Interviewer: What is the target?

Designer: A response regulatory domain-containing protein from Bradyrhizobium, possibly just one domain of it. The structures and outcomes here are all computed predictions, with no experimental measurement behind them.

Interviewer: The target's sequence is: MRNELLVIEDADVHLSILRKIAAQAGFNTTGVTSVDAAYDVLQNRHFDCVTLDLSLGERSGTEVLDRLALLKFRGPVLIISASEEDALSASVRIGNFLDLNVYPPFAKPIDLTLLRQTLKQIAQGTDRQRLVRAAGW

The starting minibinder, 69 residues long, is: RRSRAARALAALFDLAASSDDREEVREAVEEFLEEFEKADDDDPGLTDETWDRFEALLRRFGLYEHFLN

Co-folded model of the target and the binder:
């Protein structure tokens, strides 16, 4: 059973890159390009991890954080932001306040090496947790 | 057998090894990305090593922010 990743990103090149590196890390990827599309898939499908670009055109990705908290999403949340200082501070505060598992944010321009390594670590950790639960630990 | 994306990436690496022309390399990156967007998500030609080389190429030619910002 593959890990399920939701990628919320409106830039086609970035979405394509994220899909490829996520597949290499062992994720099955669903990509959406808007807040409303994210709401739809989150309501109807299970995900183990989310990558979220805070800049989704006219809407803020922080609206998706509110929805993830409402859904009691417990998987890793990887935030990608063009504004390093403001988005890092705001997103970490929102995530911690909303009881989300928010990883340290990724500033743009996207560090592809760090993102690849992070997704691989998440996939490995999720596989280990499933094996531990199956064994009754 | 290499995909179109893998062949375009190899051509990009070859060009970058012999050219200092930023605009020529930028155009080749765009051609690679067009094929890359069409490629299967699990294309075997896209490895950790090729990603590292691609990222280094973008930094060398000052193209990193242009494509990844």
């Amino acid at each position: 059973m593959r890990n399920e990743l939701l990628v919320i990103e409106d830039a086609d090149v970035h979405l394509s890159i994220l899909r490829k590196i996520a597949a290499q890390a062992g994720f099955n990827t669903t990509g959406v390009t808007s807040v409303d599309a994210a709401y739809d898939v989150l309501q109807n499908r299970h995900f183990d991890c989310v990558t979220l670009d805070l800049s989704l055109g006219e809407r803020s990705g922080t609206e998706v954080l509110d929805r993830l908290a409402l859904l009691k999403f417990r998987g890793p949340v990887l935030i990608i932001s063009a504004s390093e200082e403001d988005a890092l501070s705001a997103s970490v505060r929102i995530g911690n306040f909303l009881d989300l598992n928010v990883y340290p944010p990724f500033a743009k321009p996207i560090d592809l090496t760090l993102l690849r390594q992070t997704l691989k670590q998440i996939a490995q950790g999720t596989d280990r947790q499933r094996l531990v639960r199956a064994a009754g630990w | 057998r290499r995909s179109r994306a893998a062949r375009a990436l190899a051509a990009l690496f070859d060009l970058a090894a012999s050219s200092d022309d930023r605009e020529e390399v930028r155009e080749a990156v765009e051609e690679f990305l067009e094929e890359f967007e069409k490629a299967d998500d699990d294309d075997p030609g896209l490895t950790d090593e090729t990603w590292d080389r691609f990222e280094a190429l973008l930094r060398r030619f000052g193209l990193y922010e242009h494509f990844l910002n």

Where do they meet?

Designer: On the target's helical stretches from D12 to Q24 and L112 to K120, and its loop from K108 to D111. Hydrophobic residues such as I17, I21 and L112 lie alongside the positively charged R19, K20, R116 and K120. The binder faces them with its second, third and fourth helices and a connecting loop.

Interviewer: The first step replaces two binder residues, S19E/E27R. What happens?

Designer: It scores far below the baseline, the best design so far. Neither the loop residue S19 nor E27 in helix 2 has a steady contact with the target, yet the variant has no reliable placement. The contacts don't explain this, and the starting design stays.

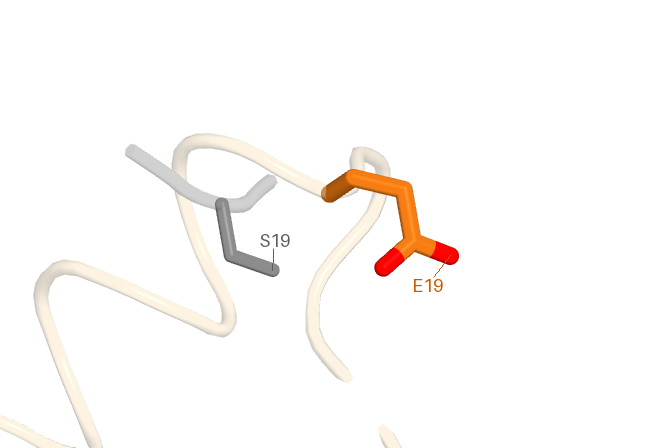
S19E overlaid on the earlier pose, with the old side chain gray and the new one orange; target residues, blue in these close-ups, are too distant to appear. These views use one predicted model apiece and draw its polar contacts as dashes; the text follows the consensus of the predictions, so the two can differ.

Interviewer: What about W51E/E55T, both in helix 3?

Designer: The pair falls far below the baseline. The binder's W51 rests against the target's I17, I21, L112 and R116 and hydrogen-bonds to Q24, while its E55 hydrogen-bonds to T113 and the backbone there. The variant cannot be positioned with confidence. Putting a charge on a hydrophobic patch is a plausible cause, but the replacements aren't separated.

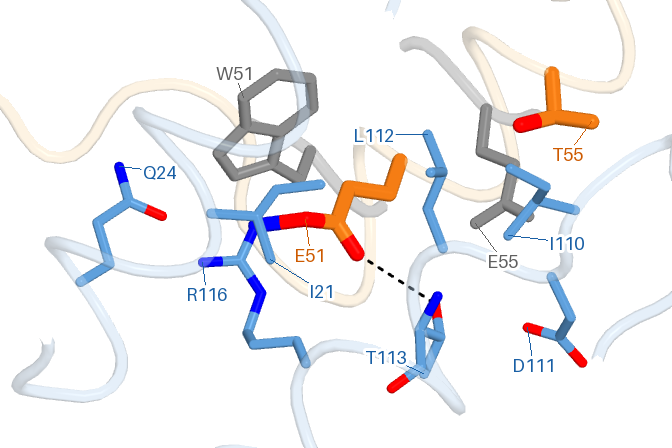
W51E/E55T with target residues including I21, Q24, L112, T113 and R116.

Interviewer: And F67Y, in helix 4?

Designer: That scores below the baseline. Tyrosine adds a hydroxyl and keeps the backbone hydrogen bond to the target's H14. Elsewhere, the binder's E55 loses touch with the target's L112, and its Y64 stops leaning on I110, though new hydrogen bonds reach the target's T113 and P109. Those gains may not offset the lost packing.

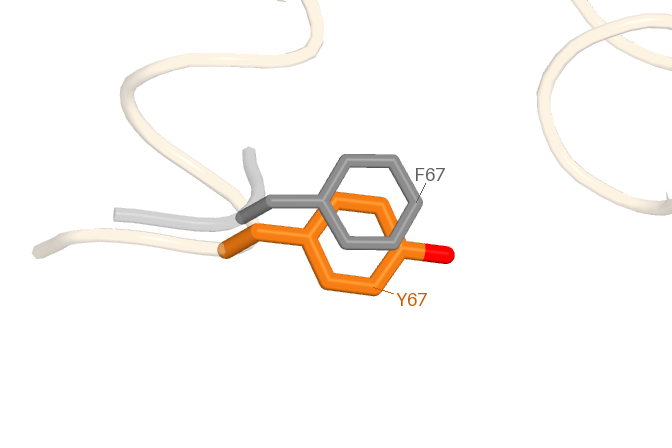
F67Y, with no target residue near enough to draw.

Interviewer: How does W51E/D52F fare?

Designer: Far below the baseline, with no dependable pose. Besides losing the tryptophan, helix 3 gives up the salt bridge from D52 to the target's R116. Phenylalanine cannot replace that charge pairing, though either replacement could be responsible.

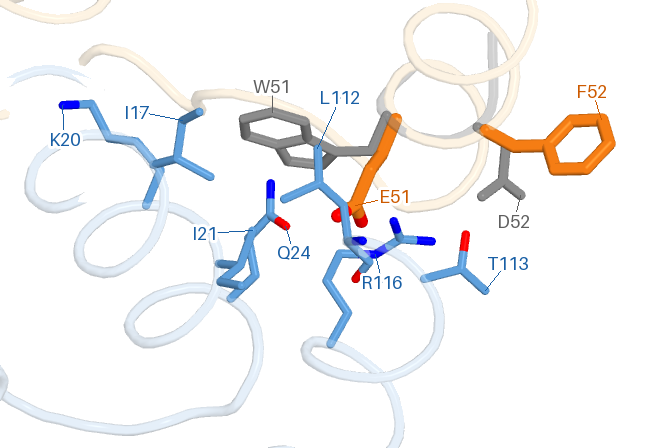
W51E/D52F overlaid on the earlier pose, near target I17, I21, L112 and R116.

Interviewer: What does D48Q do?

Designer: It drops the design far below the baseline. D48, in the binder's helix 3, forms salt bridges with the target's R116 and K120. Glutamine is still polar, but longer and neutral, and the predicted arrangement becomes uncertain. I infer that the negative charge matters here.

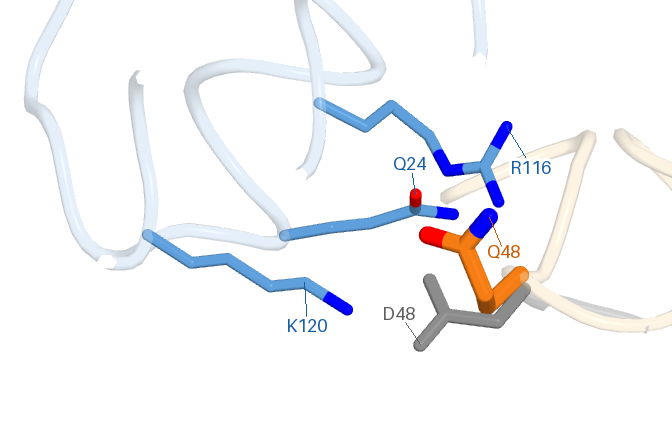
D48Q overlaid on the earlier pose, beside target Q24, R116 and K120.

Interviewer: Next is L46D, in the loop before helix 3.

Designer: This scores far below the baseline too. The binder's leucine lies against the target's K20 and makes a backbone hydrogen bond to Q24. With aspartate, no trustworthy complex emerges. An acid near lysine sounds attractive, but lysine also has a long hydrocarbon stem, which leucine probably covers better.

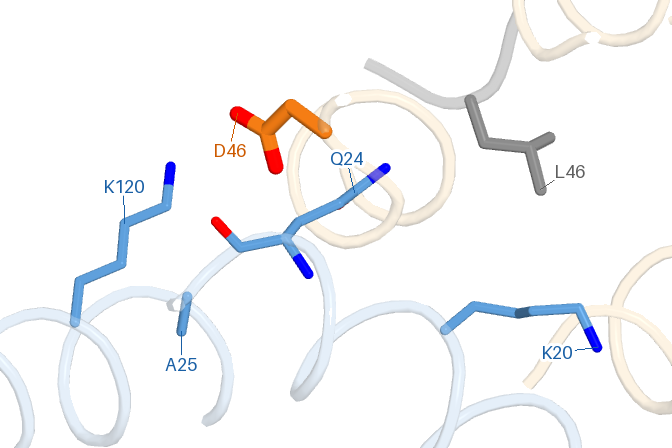
L46D overlaid on the earlier pose, near target K20, Q24, A25 and K120.

Interviewer: What comes of D52R?

Designer: A score below the baseline. The salt bridge to the target's R116 disappears, and the new arginine finds no steady partner. The binder shifts, its D41 losing the target's R19 and its L46 losing K20. Reversing the charge beside R116 seems to disturb other parts of the interface.

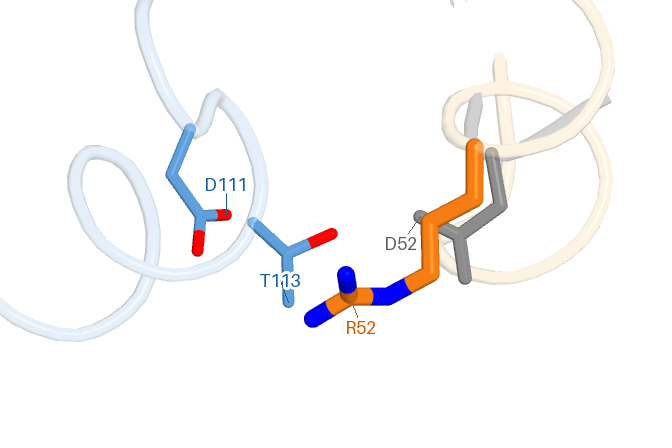
D52R near target D111 and T113, with the old binder overlaid on the new pose.

Interviewer: And the loop replacements D41N/L46P?

Designer: Together they land far below the baseline, leaving the binder's position unresolved. Its D41 forms salt bridges with the target's R19 and K20, which neutral asparagine cannot do. Proline removes the leucine resting on K20 and constrains the backbone. Either could be costly.

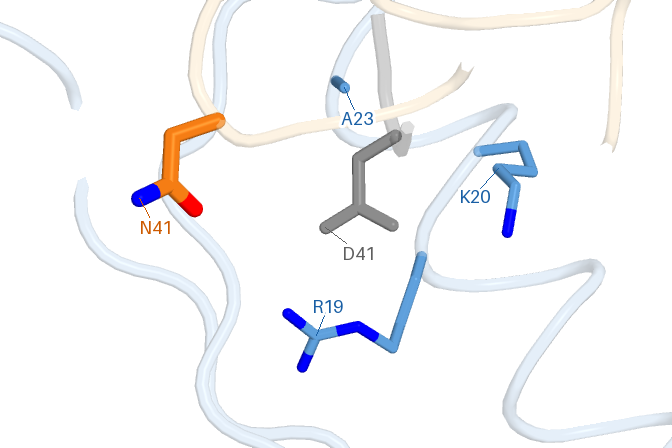
D41N overlaid on the earlier pose, with target R19, K20 and A23.

Interviewer: What about D41W/L68W?

Designer: That step ends far below the baseline, without a convincing docked structure. The loop again loses its acid. In helix 4, the binder's L68 touches the target's L112 and shares a backbone hydrogen bond with I110. Tryptophan might crowd that fit, but its effect isn't isolated.

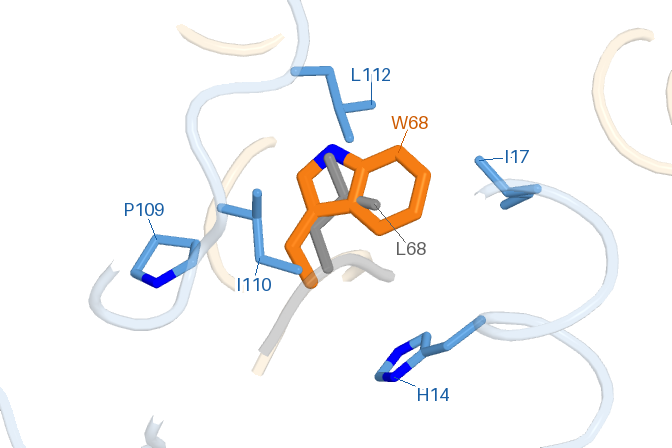
L68W among target H14, I17, P109, I110 and L112.

Interviewer: How does W51I do?

Designer: It scores far below the baseline, and the pose becomes unreliable. Isoleucine is hydrophobic, but it lacks tryptophan's broad ring and cannot hydrogen-bond through its side chain to the target's Q24. With both glutamate variants also faring poorly, this suggests the position needs size and shape as well as hydrophobicity.

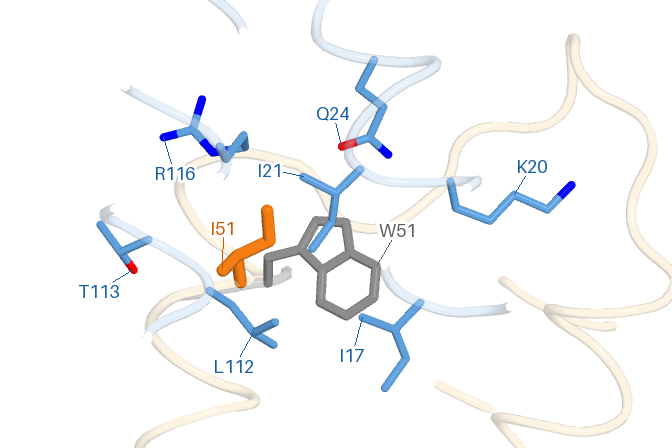
W51I with target residues including I17, I21, Q24, L112 and R116.

Interviewer: And E55R?

Designer: Far below the baseline, with no settled placement. The binder's E55 sits near the target's like-charged D111, so reversing its charge might look helpful. But it also hydrogen-bonds to the target's backbone at L112 and T113. Arginine may be too bulky there, or unwelcome near the target's R116.

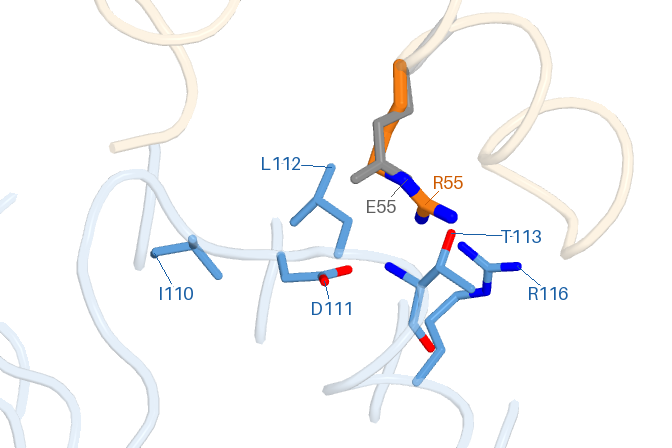
E55R overlaid on the earlier pose, near target D111, L112, T113 and R116.

Interviewer: What happens with D42S/E55H?

Designer: The score is far below the baseline, and the complex is poorly defined. D42, in the binder's loop, only grazes the target's A23. Histidine at binder position 55 puts a ring where glutamate approaches the target's backbone. That may fit badly, though D42S could contribute.

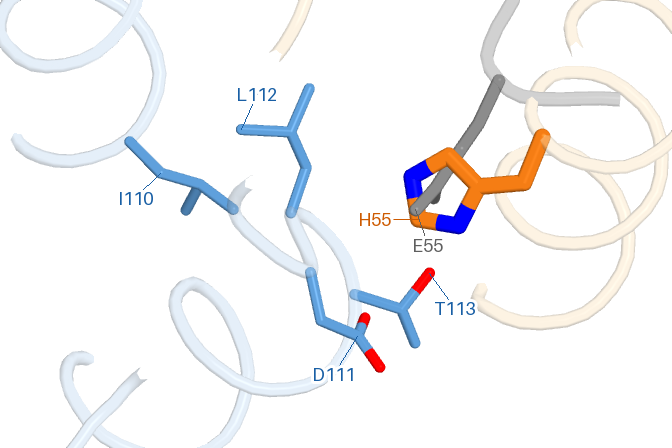
E55H beside target I110, D111, L112 and T113.

Interviewer: Then D48L/Y64T?

Designer: It comes in far below the baseline, again lacking a credible pose. Leucine cannot form salt bridges with the target's R116 and K120. Threonine removes the helix 4 ring that lies over the target's P109 and I110. Since D48Q alone is so costly, this tells us little about the binder's Y64.

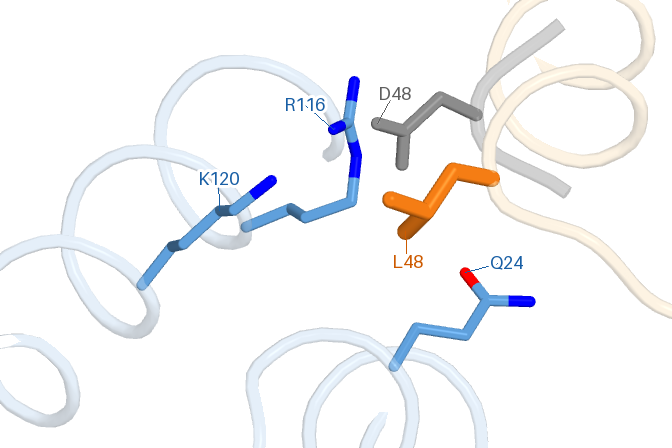
D48L with target Q24, R116 and K120.

Interviewer: How about A39Y/N69F?

Designer: This scores above the baseline and takes its place. In the binder's loop, Y39 keeps alanine's backbone hydrogen bond to the target's K20. At the binder's tip, N69 only brushes the target, whereas F69 nestles against H14, I17, L18, I80, K108 and I110. The binder's E37 also gains contact with the target's V13, and its D48 a hydrogen bond to Q24, while L46 and E55 each lose a backbone-mediated bond. This step alone cannot tell us which replacement helps.

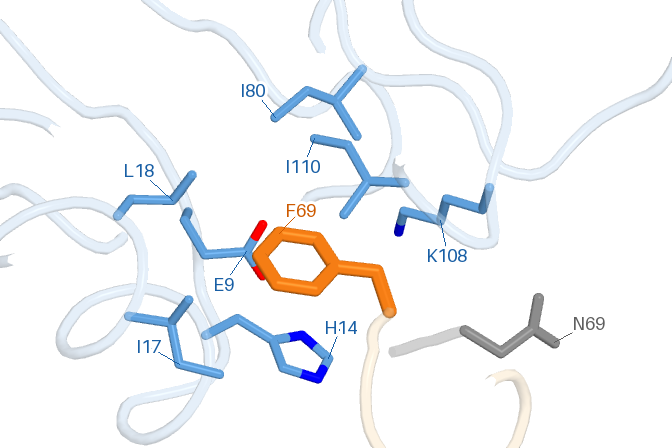
N69F with target residues including H14, I17, L18, I80, K108 and I110.

Interviewer: What does F69N do to that design?

Designer: It scores above the new baseline and is carried forward, leaving only A39Y. The restored asparagine just skims the target's H14, K108 and P109. Meanwhile, the binder's W51 gains contact with the target's K20, and its L68 with P109. Perhaps the core seats better without phenylalanine, despite that ring's extensive contacts. The gain over the start therefore belongs to A39Y, although its unchanged backbone bond doesn't explain why.

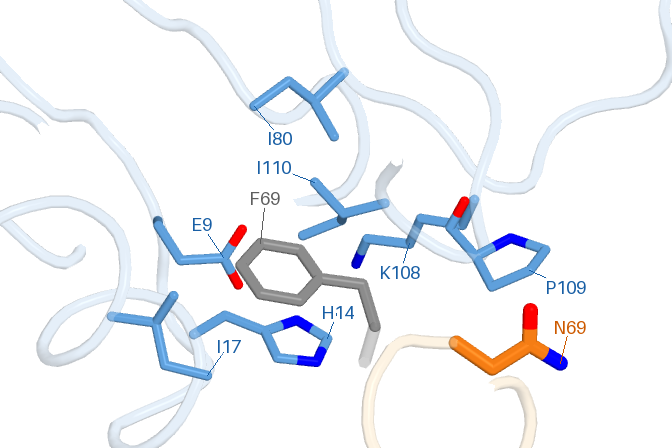
F69N with target residues including H14, K108 and P109.

Interviewer: And E55A?

Designer: It scores about level with the baseline, which stays. Here the binder's E55 touches the target's L112, hydrogen-bonds to T113 and forms a salt bridge with R116. Alanine makes no steady contact, so those interactions appear dispensable, perhaps offset by repulsion from the target's D111. E55R may therefore suffer from what arginine adds, though it is made on a different baseline.

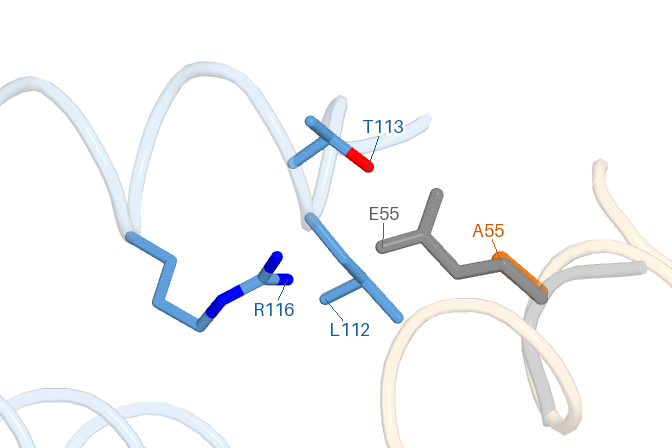
E55A near target L112, T113 and R116.

Interviewer: What about Y39D/D52H?

Designer: That scores far below the baseline, with no clear docking position. It removes both the helpful loop tyrosine and the helix 3 acid paired with the target's R116. Aspartate could in principle keep the backbone bond to the target's K20, but histidine is a poor partner for arginine. The blame can't be divided.

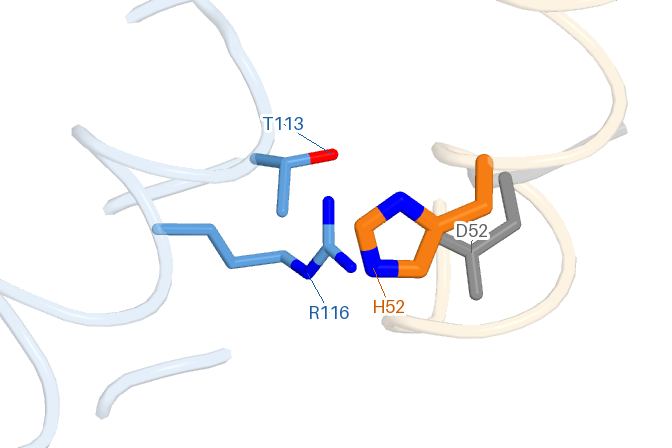
D52H overlaid on the earlier pose, beside target T113 and R116.

Interviewer: Which design is best overall?

Designer: The starting binder with A39Y alone. It scores far above the start, and its interface is predicted with confidence. Its sequence is: RRSRAARALAALFDLAASSDDREEVREAVEEFLEEFEKYDDDDPGLTDETWDRFEALLRRFGLYEHFLN

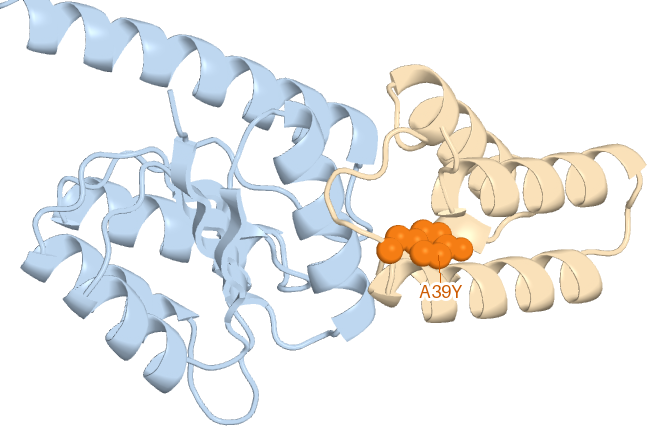
The final complex, with the target pale blue, the binder pale orange and the changed side chain, Y39, as orange spheres.

Interviewer: So what does this target want from a binder?

Designer: The predictions favor a hydrophobic center flanked by acids. Keep tryptophan at binder position 51, over the target's I17, I21 and L112, and leucine at 46 against its K20. Keep aspartates at 48 and 52, facing the target's R116 and K120. The binder's D41 suits the target's R19 and K20, and its Y64 and L68 suit the stretch from P109 to L112, though those three are only replaced in pairs.

The predictions also prefer tyrosine to alanine at binder position 39, phenylalanine to tyrosine at 67, and asparagine to phenylalanine at 69. Position 55 accepts glutamate or alanine. Avoid arginine at 52 or 55, a neutral residue at 48, an acid at 46 and a smaller side chain at 51. More contacts alone are no guarantee of stronger predicted binding.